# Designing a Helical Binder for the CRISPR Protein Csm2

## The starting design and how it sits

The target is Csm2, a bacterial protein that forms part of the Csm complex in type III CRISPR systems. The chain used here may be one domain of it.

Target sequence: MHCTAGAVITKRRNSMGFYYDDAGNLRDGLLDKDAEQYAISFVNDREKQLNSNQLRRFYNECKSLERRFEFSCQQSNDEQSQEIAFLKVLPLLKMLKAKVSYATNPSNKKIPQSFAKWLNSSIDEVNNEQDFRAFLLSFEAVVGFCYGNGIAKVR

The binder is a minibinder of 88 residues. Its first long helix, helix 1, leads into a loop made almost entirely of aspartate. Helix 2 follows, and a shorter stretch closes the chain.

Starting design: DEEERLYNALLQKLFDMSRGFNRQLEEIFDEDDDDDDDDDEELERRLHPFFRSRYRAIRRVAPAFRAFYRAARNGDGFSDDLYRFLAQ

Computed backbone of the complex, before any changes:
């Protein structure tokens, strides 16, 4: 794994937006303040509370994509290989939005709209491998805060 | 420079804290047989303390990132607490 070496070299690739600040660092609050606020809204949603079963299904899908990305990066650790690895995973990440849509089906709603909106927006903000890594860290933080804030068990 | 060095150290720390988590999580999901409700309950029992430990880990890292961002934005020297956290 060459994430730290790549992070130093790729720091210039910030986009002013959801994941990074002007200095090329992860946005302040991404992994704590904002993640906690999102998690609280998901587990306390008035219409449909997020439960652990659905949360882990979506999170496991993202971890599967991470494994595919890392496997492709192991072919070479140069910047071009990481970009190619990301481009291979990007369509699969976009397909996750279809699963989000099915999970918000009004006749059999499985997740709250707040979680669906957050996940869709977070995916939409991923434009390169750095964004993908930030997305994964952000989702991991949200999962942790869901469990720390009393996510509903099994249904 | 020092700012970049500390930022990369914080990222490496975050990665190291996640390393064992990712492998253990994969093993738990690989052992899952079906979507049976009983299996889901047992899986949740194994996963709940696991994700709670992840929550605690994130809470330990967040103050270091906030200290970093404050010092980097202001141009101030970085705190001894930040260096101590990174040395662990």
């Amino acid at each position: 794994m060459h994430c730290t070496a790549g992070a130093v070299i790729t720091k210039r690739r910030n986009s002013m937006g959801f994941y990074y600040d002007d200095a090329g660092n992860l946005r302040d609050g991404l992994l704590d303040k904002d993640a906690e606020q999102y998690a609280i809204s998901f587990v306390n949603d008035r219409e449909k509370q997020l439960n652990s079963n659905q949360l882990r299904r979506f999170y496991n899908e993202c971890k599967s994509l991470e494994r595919r990305f890392e496997f492709s990066c192991q072919q070479s650790n140069d910047e071009q290989s990481q970009e190619i690895a990301f481009l291979k995973v990007l369509p699969l990440l976009k397909m996750l939005k279809a699963k989000v849509s099915y999970a918000t089906n009004p006749s059999n709603k499985k997740i709250p709209q707040s979680f669906a909106k957050w996940l869709n927006s977070s995916i939409d903000e991923v434009n390169n491998e750095q964004d993908f890594r930030a997305f994964l860290l952000s989702f991991e933080a949200v999962v942790g805060f869901c469990y720390g804030n009393g996510i509903a068990k099994v249904r | 420079d020092e700012e970049e060095r500390l930022y990369n150290a914080l990222l490496q720390k975050l990665f190291d804290m996640s390393r064992g988590f990712n492998r253990q999580l994969e093993e738990i999901f690989d052992e899952d047989d079906d979507d049976d409700d009983d299996d889901d309950e047992e899986l949740e029992r194994r996963l709940h303390p696991f994700f709670r430990s992840r929550y605690r880990a994130i809470r330990r890292v967040a103050p270091a990132f906030r200290a970093f961002y404050r010092a980097a934005r202001n141009g101030d020297g970085f705190s001894d607490d930040l260096y101590r956290f990174l040395a662990q």

The modelling does not settle on a reliable placement for this starting design against Csm2, so its contacts cannot be described residue by residue. Every structure discussed here is a model, and whether a change helps or harms binding is likewise a computed prediction that no experiment has confirmed.

Each step below tries one or two replacements on the working design, meaning the best design so far. A replacement is kept only if the result is predicted to beat that design. Before reading on at each heading, try to guess the outcome from the chemistry.

## Step 1: Leu11Met

Leu11Met, in helix 1 of the binder, scores above the starting design and is carried forward. With no dependable pose for the start, there is no earlier contact to compare. In the new model, Met11 rests against the target's Leu26. Both side chains are nonpolar, so the pairing is chemically reasonable, but the contacts alone cannot show why methionine should do better than leucine.

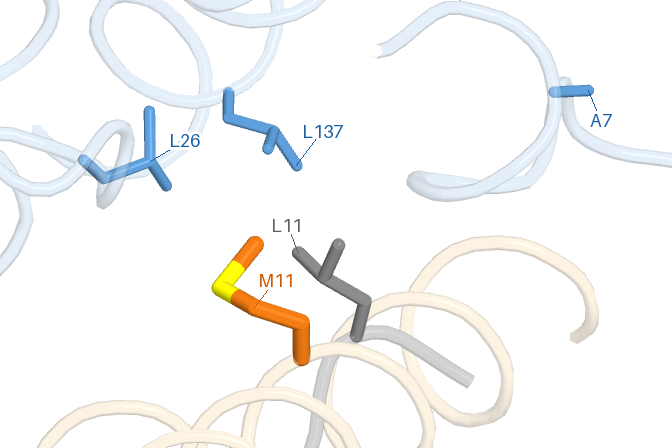
Leu11Met in close-up, with the old side chain in gray, the new one in orange and the target's Ala7, Leu26 and Leu137 in blue. Here and below, any dashes link polar atoms that lie close in one sampled model; the text follows the consensus of the predictions, so the two can differ.

## Step 2: Asn8Ala and Ile58Ser

Together, Asn8Ala in helix 1 and Ile58Ser in helix 2 are predicted to strengthen binding by a large margin, and both join the working design. Asn8 has only a marginal contact with the target's Arg12, and Ala8 has no steady one. Ile58 lies against the target's Ala141 and Phe145, while Ser58 keeps only Phe145. Elsewhere, the binder's Asp40 gains a salt bridge with the target's Arg56, and its Arg54 now also touches Gly144. The new charge pairing may contribute, but the two replacements arrive together, so neither can be given the credit.

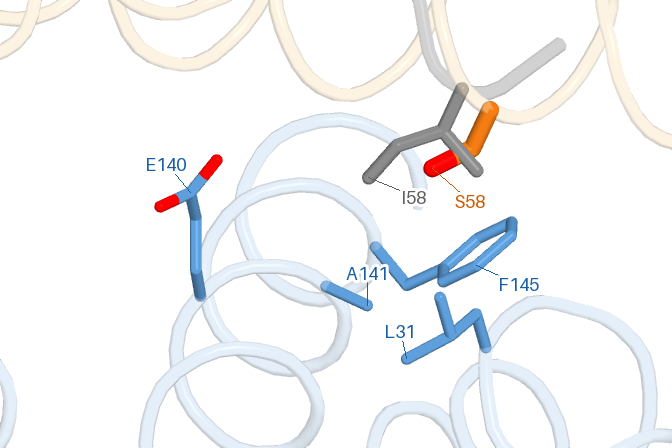
Ile58Ser in close-up, with the target's Leu31, Glu140, Ala141 and Phe145.

## Step 3: Met11Ile and Tyr55Lys

This pair, one replacement in each helix, is predicted to impair binding severely, and the working design stays as it was. Before the change, Met11 touches the target's Leu26, and Tyr55 lies against Gly144, Phe145 and Gly148. Afterward, the model no longer gives a trustworthy placement, so no new contacts can be read. Lysine brings a positive charge to a spot where tyrosine had been resting on Phe145 and two glycines, which may be unfavorable. Isoleucine changes at the same time, however, so the harm cannot be assigned to either position.

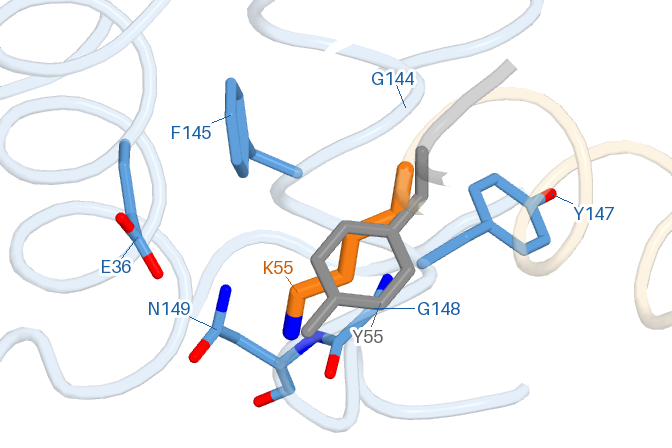
Tyr55Lys in close-up, with the variant laid onto the earlier design's pose beside the target's Glu36, Gly144, Phe145, Tyr147, Gly148 and Asn149.

## Step 4: Tyr55Thr and Ala62Tyr

Both replacements are in helix 2, and the pair falls far below the working design in silico, so neither is kept. Thr55 still touches the target's Phe145 and adds a hydrogen bond to the backbone of Gly144, but it gives up Tyr55's contact with Gly148. Tyr62 reaches Leu31 as well as Asp32, where Ala62 meets only Asp32. Other parts of the interface shift too: Arg66 gains a salt bridge with Asp32, while Phe51 loses the target's Tyr59 and Ser58 loses Phe145. With gains and losses on both sides, the contacts do not explain so large a drop.

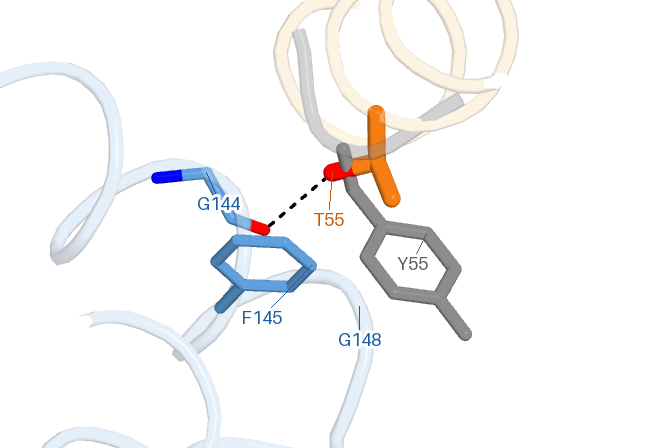
Tyr55Thr in close-up, with the target's Gly144, Phe145 and Gly148.

## Step 5: Met11Trp

Here position 11 changes alone, and Met11Trp underperforms the working design by a wide margin in silico. It is not kept. Met11 has a nonpolar contact with the target's Leu26, whereas the tryptophan variant has no reliable modelled placement. Tryptophan is also nonpolar but much larger, so a plausible inference is that its bulk is poorly accommodated here.

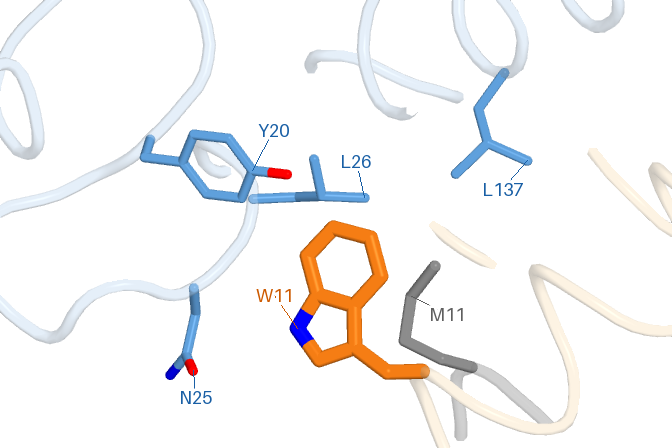
Met11Trp in close-up, with the variant laid onto the earlier design's pose beside the target's Tyr20, Asn25, Leu26 and Leu137.

## Step 6: Phe51Arg

Phe51Arg, in helix 2, is predicted to weaken binding greatly, and the working design keeps its phenylalanine. Phe51 sits among the target's Tyr59, Val143 and Tyr147, a largely nonpolar and aromatic group. With arginine, the model loses its dependable pose. Exchanging an aromatic ring for a charged side chain probably sacrifices the nonpolar contact this patch offers.

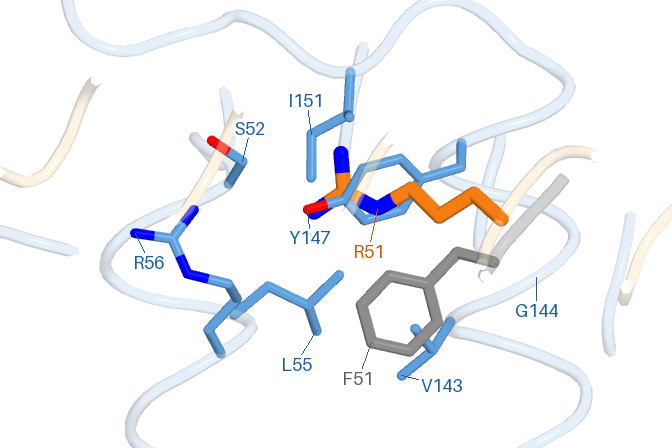
Phe51Arg in close-up, with the variant laid onto the earlier design's pose beside the target's Ser52, Leu55, Arg56, Val143, Gly144, Tyr147 and Ile151.

## Step 7: Phe51Val and Arg54Trp

This helix 2 pair scores far below the working design, and both replacements are dropped. Phe51 again starts out against Tyr59, Val143 and Tyr147. Arg54 touches the target's Glu140, Ala141 and Gly144 and forms a salt bridge with Glu140. Neither new side chain has a contact that can be read with confidence. Valine is smaller than phenylalanine, and tryptophan cannot replace arginine's charge opposite Glu140. Either loss could matter, and this step cannot separate them.

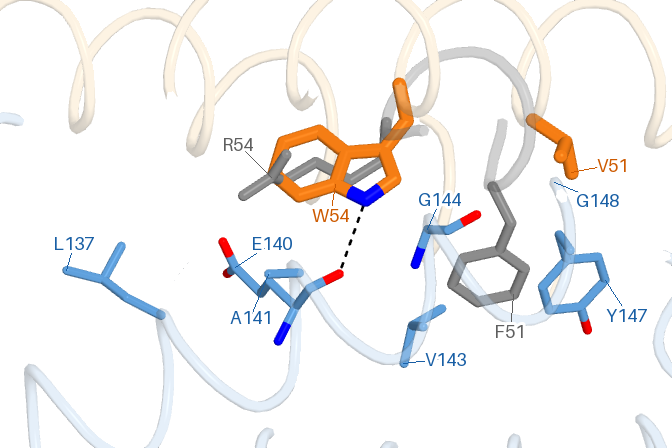
Phe51Val and Arg54Trp in close-up, with the target's Leu137, Glu140, Ala141, Val143, Gly144, Tyr147 and Gly148.

## Step 8: Asn22Tyr

Asn22Tyr, in helix 1, is predicted to impair binding strongly, so asparagine stays. Asn22 hydrogen-bonds to the target's Glu140. Tyr22 loses that bond but touches Tyr59 and Lys63 and hydrogen-bonds to Arg67. The binder's Leu14, Arg66 and Tyr69 also gain contacts, while Glu44 loses its contacts with the target's Tyr147. By number of contacts the variant might look attractive, so they do not account for the result. This is a useful warning that more contacts need not mean a better prediction.

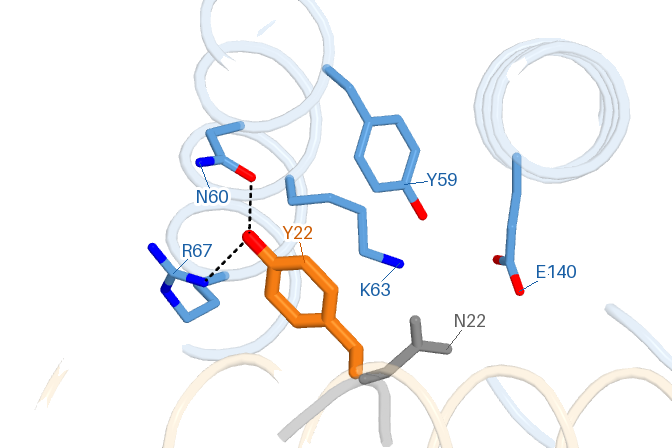
Asn22Tyr in close-up, with the target's Tyr59, Asn60, Lys63, Arg67 and Glu140.

## Step 9: Leu47Phe

In silico, Leu47Phe in helix 2 underperforms the working design by a large margin and is left out. Leucine and phenylalanine both lie against the target's Arg56, so the local contact survives. Farther away, Asp40 loses its salt bridge with Arg56, Glu44 no longer touches Tyr147, and Phe51 moves from Tyr59 to Arg56. The larger ring may disturb its surroundings, but that remains a tentative reading.

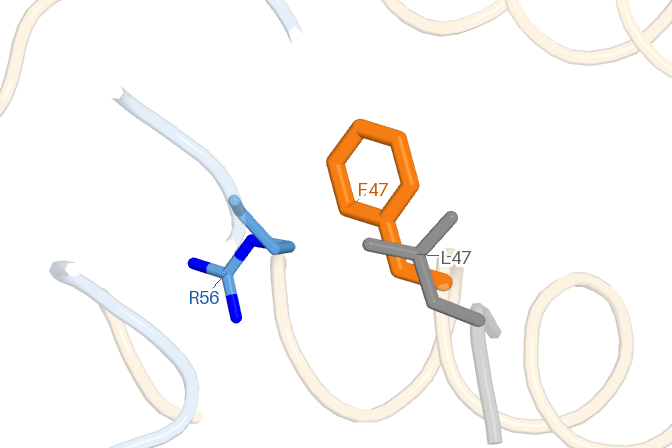
Leu47Phe in close-up, with the target's Arg56.

## Step 10: Tyr55Ala

Tyr55Ala, now tested alone, is predicted to improve binding and enters the working design. Ala55 keeps contact with the target's Gly144 and Phe145 but gives up Gly148. Helix 1 gains contacts through Glu3 with Arg12, Leu14 with Leu137 and Phe15 with Arg133. In exchange, the model loses two salt bridges, Asp40 with Arg56 and Arg73 with Asp28, along with Arg54's contact with Gly144. A small nonpolar side chain seems sufficient at this position, and tyrosine's extra bulk appears unnecessary.

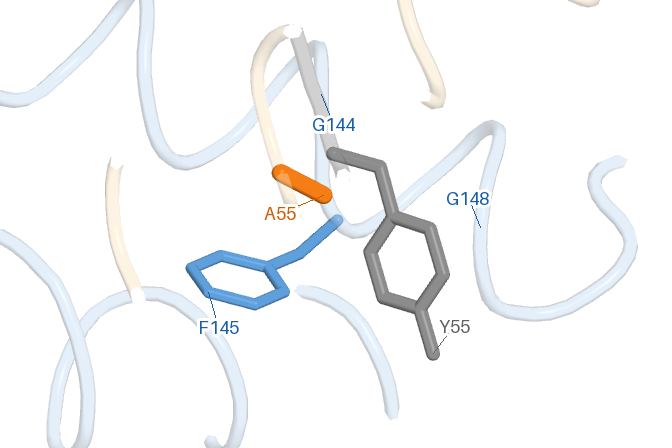
Tyr55Ala in close-up, with the target's Gly144, Phe145 and Gly148.

## Step 11: Leu43Phe

Leu43Phe, at the start of helix 2, scores far below the working design, which therefore keeps leucine. Leu43 makes only slight contact with the target's Arg56, while Phe43 rests against it more fully. Phe51 also gains Gly144. Against this, Gln12 loses Thr10, Arg52 loses Tyr147 and Ala55 loses Gly144. The improved local contact does not translate into a better prediction, and the contacts leave the size of the drop unexplained.

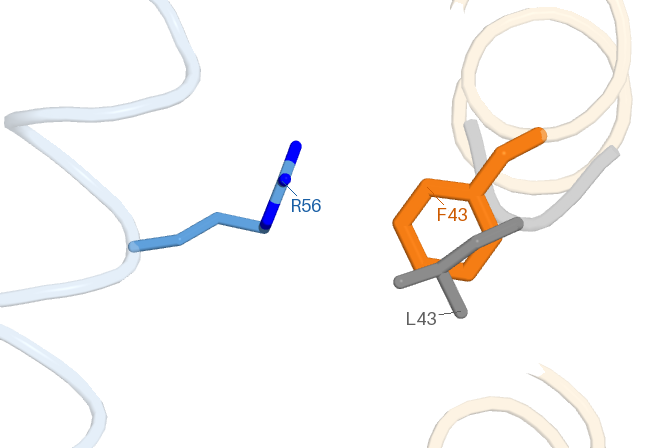
Leu43Phe in close-up, with the target's Arg56.

## Step 12: Arg19Leu and Asp39Ser

The pair Arg19Leu, in helix 1, and Asp39Ser, in the loop, is predicted to weaken binding, and neither replacement is retained. Arg19 only grazes the target's Ala5, whereas Leu19 settles against His2. Position 39 has no steady target contact before or after. Nothing in the contacts explains the decline, and the paired test does not show which replacement is responsible.

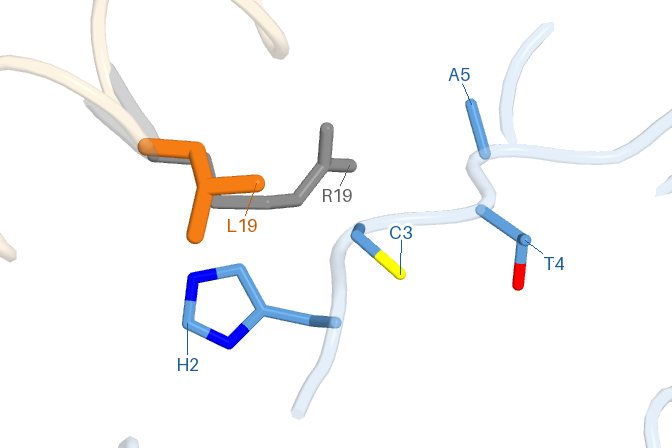
Arg19Leu in close-up, with the target's His2, Cys3, Thr4 and Ala5.

## Step 13: Asp38Ser

Asp38Ser, in the acidic loop, scores level with the working design and is not carried forward. Neither aspartate nor serine makes a steady contact with the target. The one change noted elsewhere is that Arg54 touches Gly144 again. A nearly neutral result is reasonable for a residue with no lasting contact of its own.

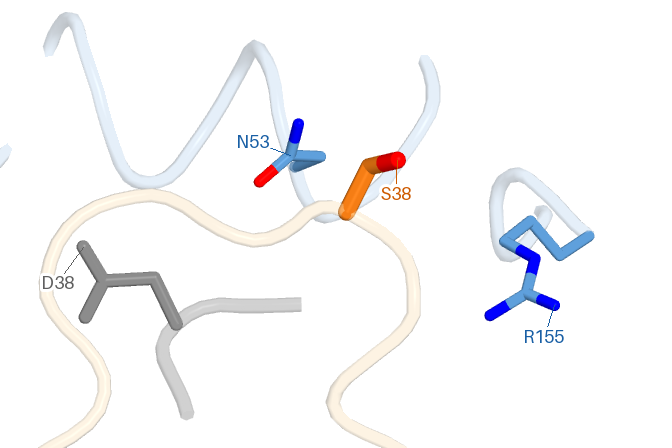
Asp38Ser in close-up, with the old binder laid onto the new pose beside the target's Asn53 and Arg155.

## Step 14: Glu44Tyr

Glu44Tyr, in helix 2, is predicted to weaken binding drastically, and glutamate remains. Glu44 is a busy residue: it hydrogen-bonds to the target's Ser52 and Tyr147, touches Tyr147 and forms a salt bridge with Arg56. The tyrosine variant has no placement worth trusting. Tyrosine lacks the negative charge that pairs with Arg56, which is a likely part of the cost.

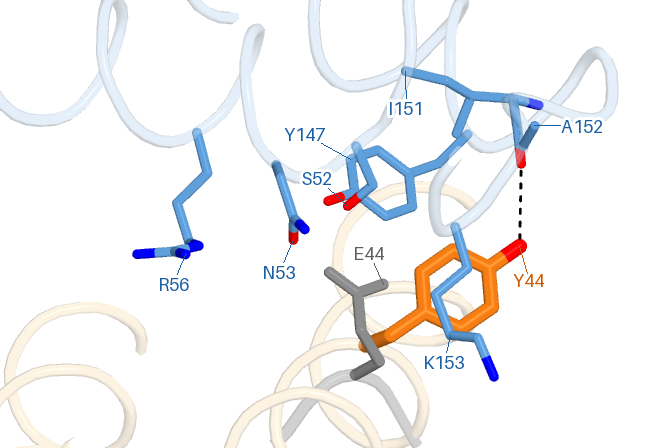
Glu44Tyr in close-up, with the target's Ser52, Asn53, Arg56, Tyr147, Ile151, Ala152 and Lys153.

## Step 15: Phe29Glu

Phe29Glu, near the end of helix 1, outperforms the working design in silico and is adopted. Phe29 has little contact with the target's Asn60, while Glu29 hydrogen-bonds to it. Arg54 regains Gly144 as Ala55 loses it. A polar side chain plausibly suits the polar Asn60 better than an aromatic ring does.

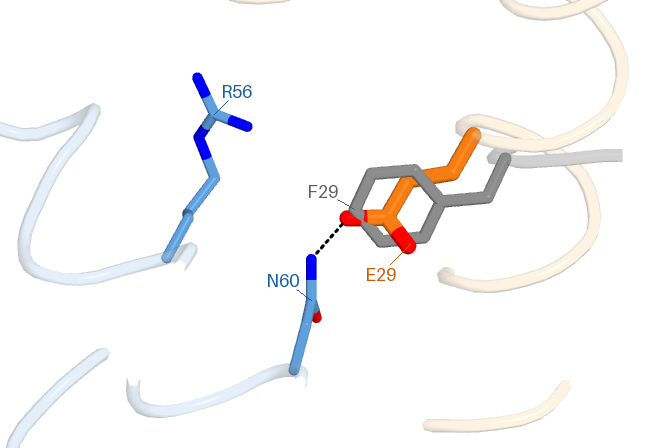
Phe29Glu in close-up, with the target's Arg56 and Asn60.

## The final design

The best design overall is the one from Step 15. It carries Asn8Ala, Leu11Met, Phe29Glu, Tyr55Ala and Ile58Ser, and it is predicted to bind far better than the start, with an interface the model now places confidently.

Final design: DEEERLYAALMQKLFDMSRGFNRQLEEIEDEDDDDDDDDDEELERRLHPFFRSRARASRRVAPAFRAFYRAARNGDGFSDDLYRFLAQ

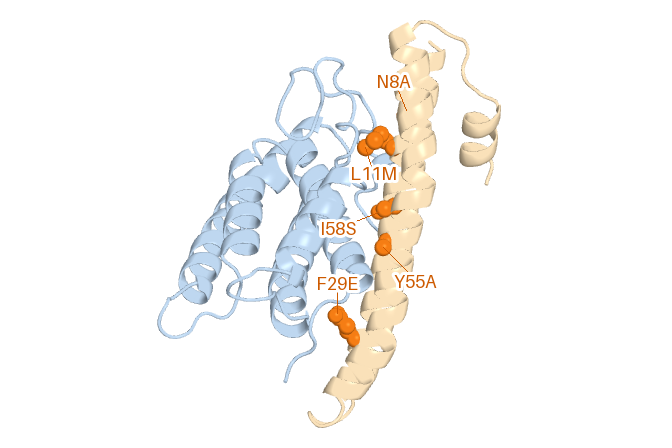
The whole final complex, with the target in pale blue, the binder in pale orange and the side chains that differ from the start as orange spheres.

## What this target wants from a binder

The predictions favor two helices with different tasks. On helix 1, position 11 favors a flexible, nonpolar methionine near the target's Thr10 and Leu26, and tryptophan should be avoided there. Position 22 favors asparagine, which in the final model hydrogen-bonds to Tyr59 and Glu140. Position 29 favors glutamate beside Asn60.

On helix 2, position 51 calls for phenylalanine against Val143, Gly144 and Tyr147. Arginine alone is strongly disfavored, and valine fares badly in a pair. Position 44 wants glutamate for Arg56, Ser52 and Tyr147. Position 55 favors alanine over tyrosine, while lysine and threonine have been tried only in losing pairs. Arg54 pairs with Glu140, so keeping its positive charge is sensible, although its only replacement was also tested in a pair. The benefit of Ala8 and Ser58 is likewise a shared one.

The clearest caution concerns added aromatic bulk. Single changes to tryptophan, tyrosine or phenylalanine at positions 11, 22, 43, 44 and 47 are all predicted to be strongly harmful, even where new contacts appear. The final model also shows salt bridges from Glu3 to Arg12, Glu26 to Arg67, Arg59 to Glu36 and Arg66 to Asp32. No step replaces these residues, so they are reasonable to preserve but unproven as requirements. For this target, the predictions favor matching charge and size at each position over simply filling space.